# Varying a minibinder against a Lachnospiraceae HAD hydrolase

Our target is a HAD hydrolase, family IA, variant 3, from Lachnospiraceae.

Target sequence: MKKKYQNIFLDLDGTIMDSGSGIMKSVQYALDHFSLPNEPEEKLRRFVGPSLQDSFMRFYGFSEEKAKEAISYYREYYPEKGMYDAFLYPGMEECMKKMHEGGKKLVLLTSKPLFFATQIIAHFGLSPYFFLEIGTELKEQHSDKSFLMEQAIEKGCFQREDCLMVGDTVYDIQGAKDAGIDSVAALYGYGERKEIETANYFIEKPLDLLKIVF

Starting binder: MSLEEIYKIIEKGKKLVADESKNKIERMIDALVTLENVIYGNVNEEKSKEKWKDFSEEDLKILLKDRLEIARELFGDEVAEELKKIIKKAEE

The predicted pose of the binder on its target:
């Protein structure tokens, strides 16, 4: 019997939309203030998905205090120029519309502060499709994907066997495993193929998701 | 959206949830449309009502709570407390 998922958790960056341009430019703006101009795309793209705090500390060796300073510079650029510098993956809006019309409860599930995430999905016309929008508080520097999934399950009164996490990075796939829910790896996003191999399902494009949830 | 526009939407919402000819579910949907109009702006009210009409009372309570928190995040406590009054009235 094919499993029937009712509650579809969707990551934003690298899953719903390619937001790499805006995020990487905002990161480079911050790094300029630390005498790190013209950083290679290979390093900058690692910032698409995980929290900014963890990324500055992990990928650049910043102290906790230096990472907070970097985030402060990031936020000079990101709200003004970066947050809408993105585009929807082809077929994603159609996919979301069909899932919504098919009775699925769609949940935005992002490490991005809710303050920014809500405005982004409204700007791109996606707000009508969401049942819940789960993100971080603006003042919090860390976000664990499994914690956010636990929040979504509790708030929505969901059963774990009915939940499906759709994401592109190891943080999504491992987070789902830690939260005891099934996962879909979006192969078109920013994650490393080796790190997302343990997902329950795989999609090469957004519309492939319909074959999994229907 | 200006604060003046937000409060116009709130005043319309107060009238909608006070309509004694509506049942509780209809009033809760009116509250939800009001919150979404504040949060997102330019909400198609008829399309929104159609979207939510088949949801349970429990689901509508979850939605209202979620949208209230979004409104608080975007516009602060004063706006959120006014929207909370609309939710309470709708749920009576």
């Amino acid at each position: 019997m094919k499993k029937k998922y009712q509650n579809i958790f969707l990551d934003l960056d690298g899953t719903i939309m390619d937001s790499g341009s805006g995020i990487m430019k905002s990161v480079q703006y911050a790094l300029d203030h630390f005498s790190l101009p013209n950083e290679p795309e290979e390093k900058l793209r690692r910032f698409v998905g995980p929290s900014l705090q963890d990324s500055f500390m992990r990928f650049y060796g910043f102290s906790e205090e230096k990472a907070k300073e970097a985030i402060s510079y990031y936020r000079e650029y990101y709200p003004e120029k970066g947050m809408y510098d993105a585009f929807l993956y082809p077929g994603m809006e159609e996919c979301m519309k069909k899932m919504h019309e098919g009775g699925k409860k769609l949940v935005l599930l992002t490490s991005k502060p809710l303050f920014f995430a809500t405005q982004i999905i409204a700007h791109f016309g996606l707000s009508p499709y969401f049942f819940l929008e789960i993100g971080t508080e603006l003042k919090e520097q860390h976000s664990d994907k499994s914690f956010l999934m636990e929040q979504a399950i509790e708030k929505g009164c969901f059963q774990r066997e009915d939940c499906l996490m759709v994401g592109d990075t190891v943080y999504d796939i491992q987070g789902a495993k830690d939260a005891g829910i099934d996962s879909v790896a979006a192969l078109y996003g920013y994650g490393e193929r080796k790190e997302i191999e343990t997902a329950n399902y795989f999609i090469e494009k957004p519309l492939d998701l319909l074959k999994i949830v229907f | 959206m200006s604060l003046e526009e937000i409060y116009k939407i709130i005043e319309k919402g107060k009238k909608l949830v006070a309509d004694e000819s509506k049942n509780k579910i209809e009033r809760m949907i009116d509250a939800l449309v009001t919150l979404e109009n504040v949060i997102y702006g330019n909400v198609n009210e008829e399309k929104s009502k159609e979207k939510w009409k088949d949801f349970s009372e429990e689901d509508l309570k979850i939605l209202l709570k979620d949208r209230l928190e979004i409104a608080r995040e975007l516009f602060g406590d004063e706006v959120a407390e006014e929207l909370k009054k609309i939710i309470k009235k709708a749920e009576e």

Every structure and outcome here is computed, not measured in an assay.

## Round 1: D59Y

We begin in the binder's fourth helix with D59Y, which ranks far lower than the starting design, our first baseline. The aspartate forms a salt bridge with target K105 and rests against F131. Tyrosine has no charge to offer K105, and the binder docks differently, with Y59 against target F115 and L138. We keep D59.

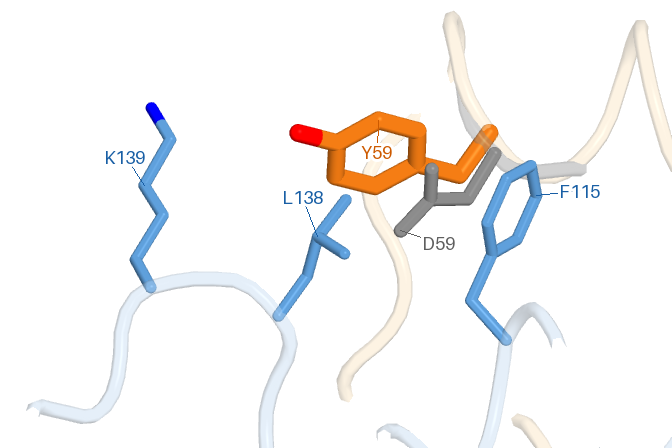
D59Y near target F115, L138 and K139, with the old binder overlaid on the new pose, the old side chain gray, the new one orange and target residues blue. The close-ups each come from a single predicted structure, whose polar contacts are dashed; the text follows the consensus of the predictions, so the two can differ.

## Round 2: Y40K

Y40K, in the binder's second helix, is predicted to impair binding severely. Tyrosine lies against target S127 and hydrogen-bonds to E133. Lysine could in principle pair with that glutamate, but here it only grazes S127, so the lost bond is a likely cost.

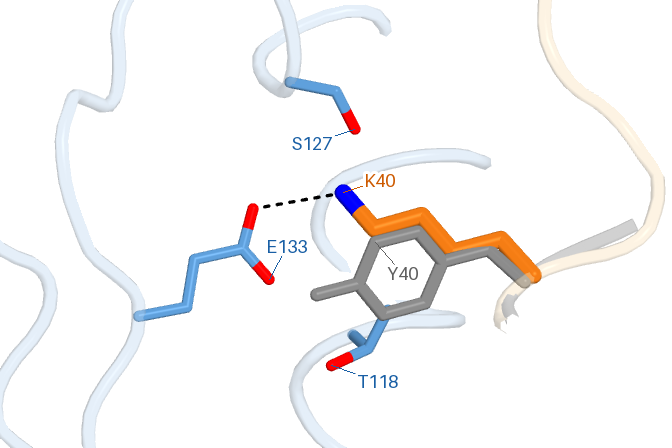
Y40K with target T118, S127 and E133, the old binder superimposed on the new pose.

## Round 3: Y40A

At the same position, Y40A ranks lower than the baseline. Alanine gives up target S127 and E133 and merely brushes A122, again suggesting that reaching E133 matters. The contacts leave unclear why alanine costs less than lysine.

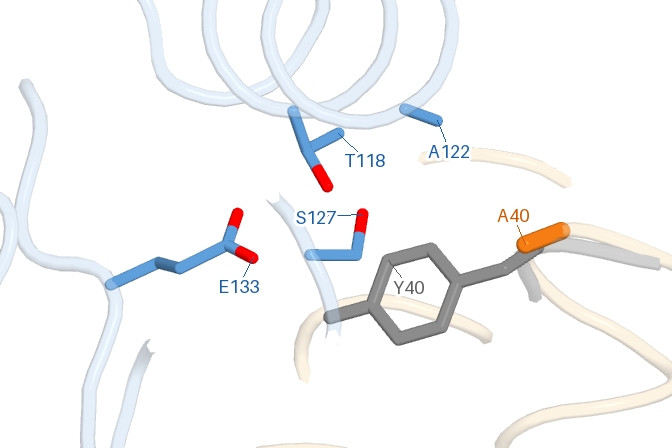
Y40A among target T118, A122, S127 and E133.

## Round 4: D59E

Back in helix 4, D59E is predicted to stabilize the complex. The salt bridge to target K105 survives, though this residue's contact with F131 goes. Elsewhere, binder L74 gains target T118 and binder K51 leaves target H100. Perhaps the longer acid reaches K105 more comfortably. E59 enters the baseline.

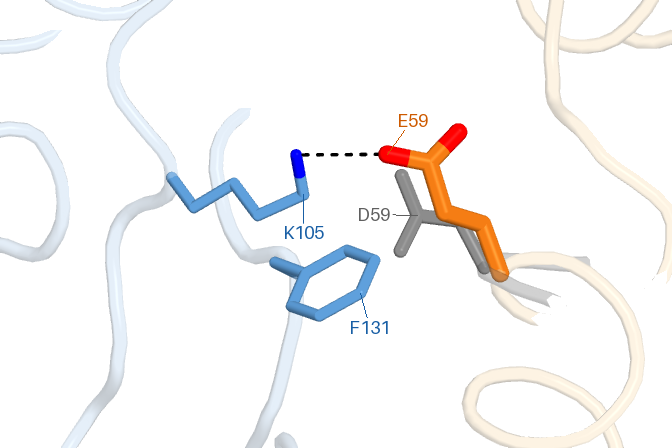
D59E beside target K105 and F131.

## Round 5: Y40F

Y40F is predicted to be strongly deleterious. The variant has no reliable docking arrangement, so we cannot read its contacts. Phenylalanine keeps the ring and lacks only the hydroxyl, which points to the hydrogen bond with target E133 as tyrosine's important contribution.

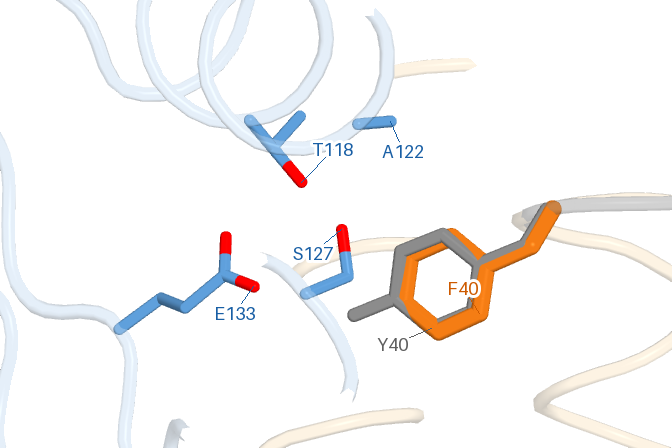
Y40F placed on the earlier design's pose, with target T118, A122, S127 and E133.

## Round 6: L32A and L74Y

Together, L32A in helix 2 and L74Y in helix 4 rank far below the baseline. Binder L32 has no consistent target contact, while L74 nestles against target F115, T118 and Q119. The variant cannot be placed with confidence. Alanine might loosen the binder's own fold, or tyrosine might crowd the interface, but we cannot separate the two.

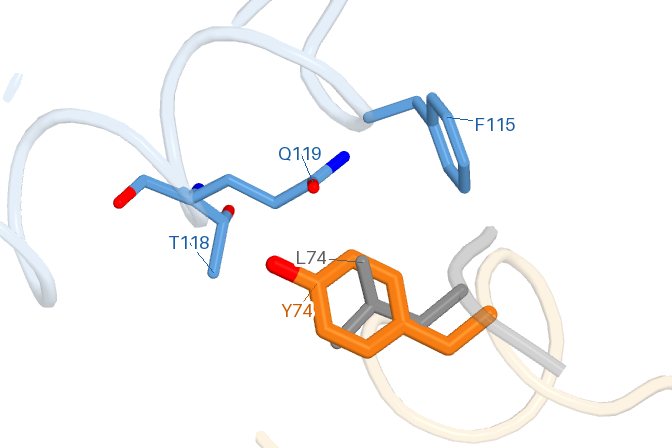
L74Y with target F115, T118 and Q119.

## Round 7: I70V

The replacement I70V, in helix 4, is predicted to destabilize the complex greatly. Isoleucine sits against target T118 and E133, and with valine the binder's placement becomes uncertain. Both are branched and hydrophobic, so the single missing carbon may be needed for a close fit.

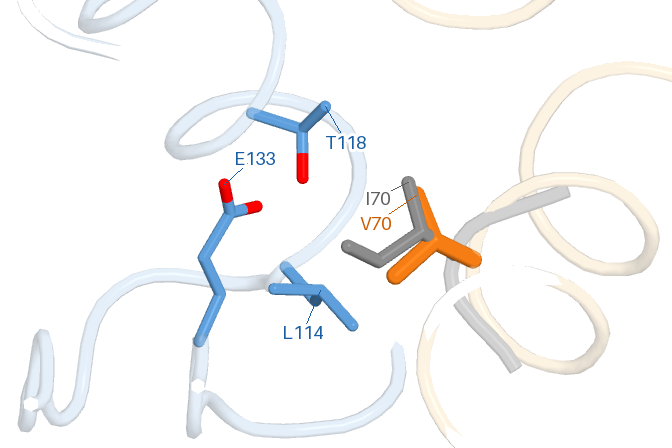
I70V near target L114, T118 and E133.

## Round 8: I62E

With I62E, also in helix 4, the design ranks much lower. Isoleucine covers target F131 and G156, whereas the glutamate variant yields no trustworthy arrangement. Burying a charge against an aromatic ring and a glycine is probably costly, since little there compensates for the water it must shed.

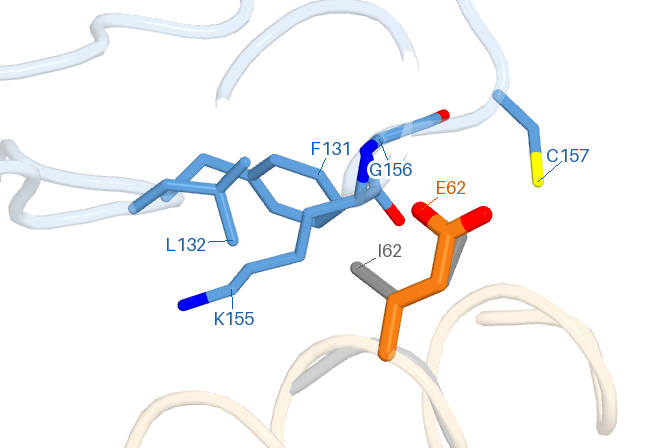
I62E overlaid on the earlier design's pose, with target F131, L132, K155, G156 and C157.

## Round 9: D66E

One helical turn along, D66E is predicted to impair binding sharply. In the baseline, aspartate touches target L132, hydrogen-bonds to the E133 backbone and forms a salt bridge with K155. No dependable contacts emerge for glutamate. The charge is unchanged, so the extra length is the likely problem this close to the target's backbone.

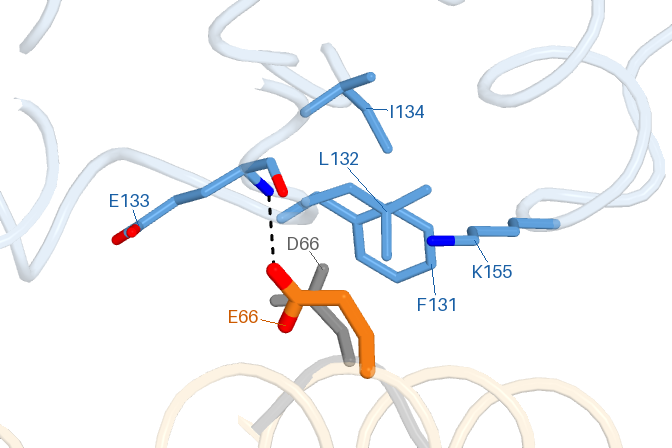
D66E with target L132, E133 and K155.

## Round 10: Y40K and D66N

Combining Y40K with D66N is predicted to be roughly neutral. Binder K40 touches target S127 but lacks tyrosine's bond to E133. Binder N66 retains target L132 and the E133 backbone bond, while losing the K155 salt bridge. Since Y40K alone ranks far lower in the starting design, something here may offset it. Our baseline still carries only D59E.

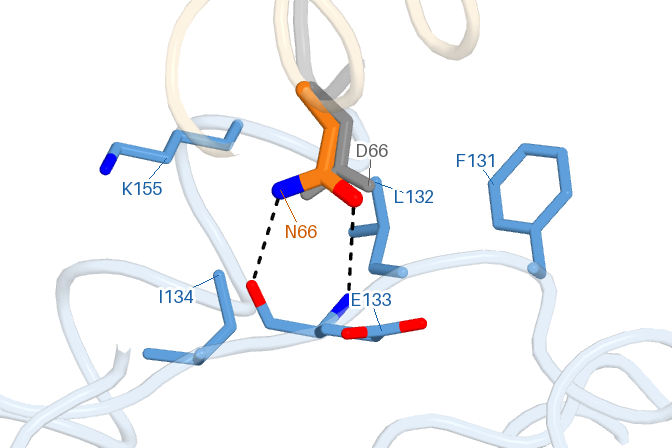
The D66N replacement of this pair, with target L132, E133 and K155.

## Round 11: D66N

On its own, D66N ranks higher and joins the baseline. Asparagine is about the size of aspartate and preserves the contact with target L132 and the bond to the E133 backbone, without the K155 salt bridge. A neutral amide may be easier to bury here than a charge. That gain plausibly masks a cost from Y40K in the previous round.

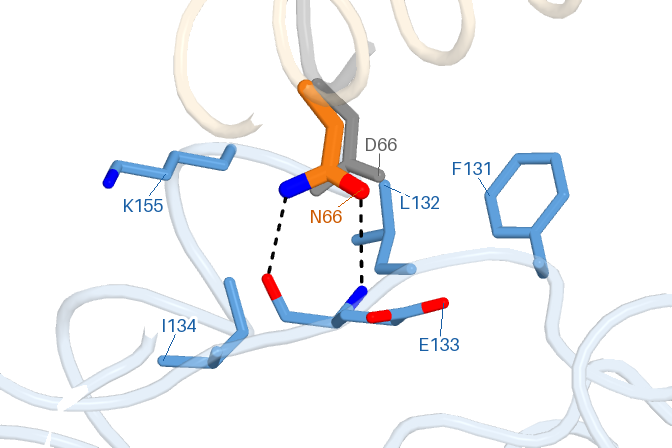
D66N beside target F131, L132, E133, I134 and K155.

## Round 12: L63A and E73V

Two helix 4 replacements, L63A and E73V, are together predicted to improve binding. At binder position 63, leucine leans on target F131, which alanine hardly reaches. At 73, glutamate touches target L114 but lies near the similarly charged E137, whereas valine meets both L114 and F115.

Elsewhere, binder W52 gains target F131, binder K51 bonds to the target's F130 backbone, and binder Y40 settles against target E133. Less repulsion and rearranged packing could both contribute, so neither replacement gets sole credit. We carry both forward.

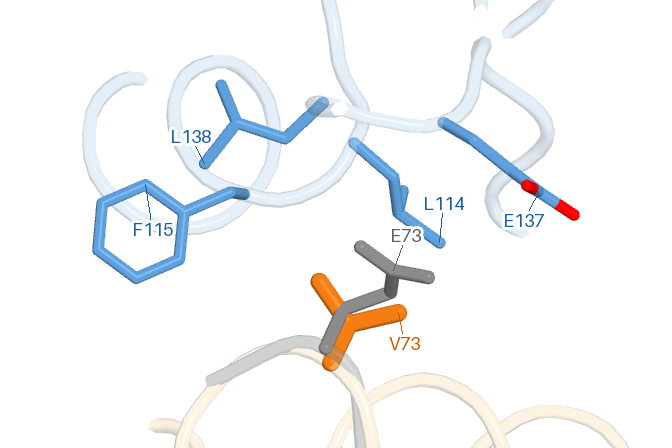
E73V among target L114, F115, E137 and L138.

## Round 13: Y40R

Y40R ranks about level with the new baseline. Arginine keeps the contact with target S127, adds a hydrogen bond to its backbone, and engages E133 through a salt bridge. This supports the idea that a polar link to E133 matters more than an aromatic ring. Tyrosine stays.

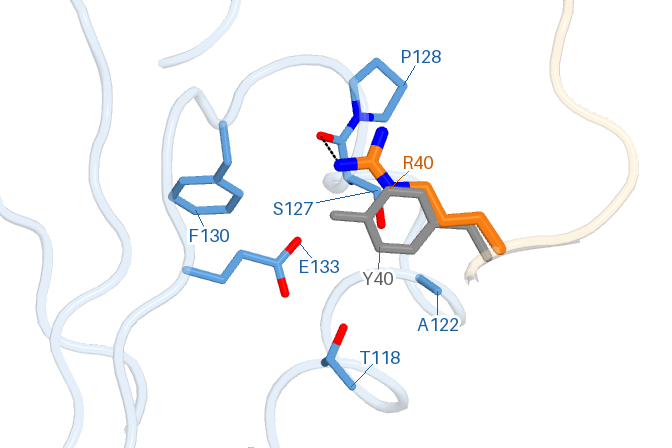
Y40R with target S127, P128, F130 and E133.

## Round 14: A63W and I70N

The pair A63W and I70N is predicted to be highly deleterious. Binder A63 only skims target F131, and I70 fits against target T118 and E133. With both replaced, the docking is unresolved. Tryptophan may be too bulky, and asparagine may lose packing as valine seems to, but the blame could lie with either or both.

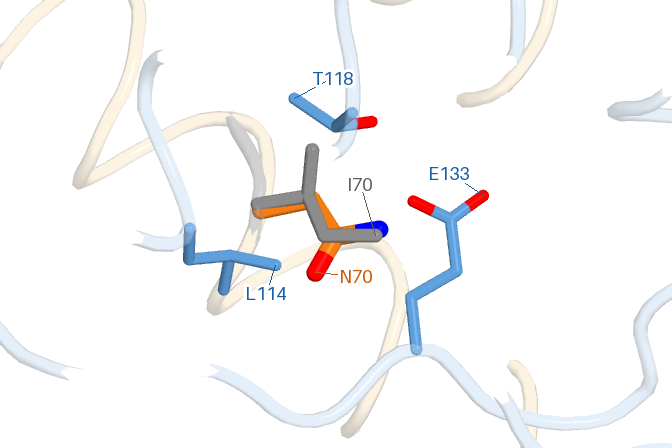
I70N set on the earlier design's pose, with target L114, T118 and E133.

## Round 15: L74K

The ranking is essentially unchanged by L74K. Leucine contacts target F115, T118 and Q119, while lysine retains only T118. Its hydrocarbon stem may supply enough packing, which would make this position fairly tolerant. The baseline keeps leucine.

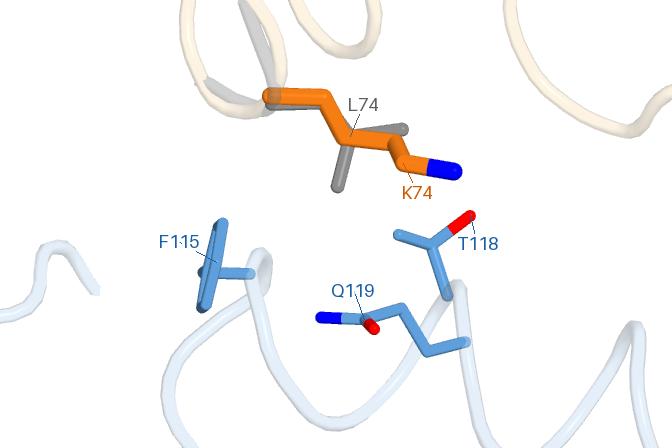
L74K beside target F115, T118 and Q119.

## Round 16: I62F

I62F is predicted to destabilize the complex. Isoleucine now contacts target F131, L132, G156 and C157, and phenylalanine keeps all but L132. Hydrophobicity alone seems insufficient, as the flat ring probably fits less well than the branched chain. We retain I62.

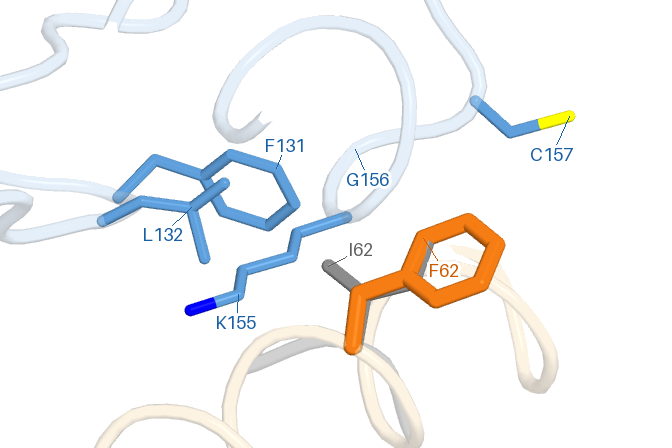
I62F among target F131, L132, G156 and C157.

## What this target wants from a binder

The best design overall carries D59E, L63A, D66N and E73V. It ranks far higher than the start, and its interface is predicted with confidence.

Final sequence: MSLEEIYKIIEKGKKLVADESKNKIERMIDALVTLENVIYGNVNEEKSKEKWKDFSEEELKIALKNRLEIARVLFGDEVAEELKKIIKKAEE

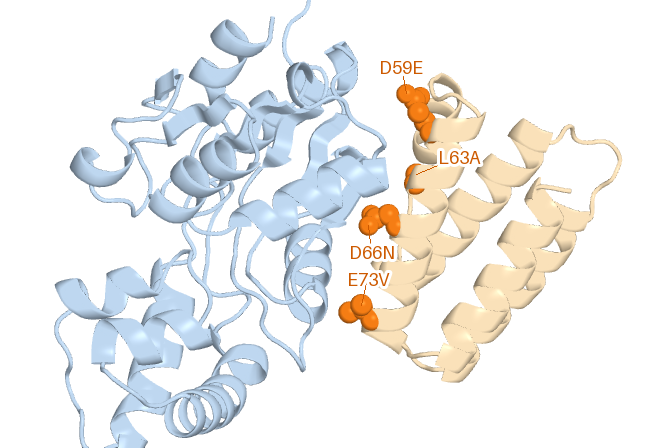
The whole final complex, with the target pale blue, the binder pale orange and side chains that differ from the start as orange spheres.

The predictions favor a binder that lays helix 4 along target F131, L132 and E133. Binder W52, F55, E59 and I62 gather around target F131. Binder K51 and R67 hydrogen-bond to the neighboring target backbone, and binder E69 pairs with target K155, although no round varies those three.

For packing, they favor isoleucine at binder positions 62 and 70. Valine at 73, against target L114 and F115, is favored together with alanine at 63, while 74 accepts leucine or lysine. For polar contacts, they favor glutamate at 59 to meet target K105, a short neutral amide at 66 for the target's E133 backbone, and tyrosine or arginine at 40 to engage E133 itself.

They argue against losing that link from position 40, and against tyrosine at 59, glutamate or phenylalanine at 62, a longer acid at 66 and a shorter side chain at 70. Even a conservative replacement depends on its surroundings: going from aspartate to glutamate is predicted to improve binding at 59 and to impair it severely at 66.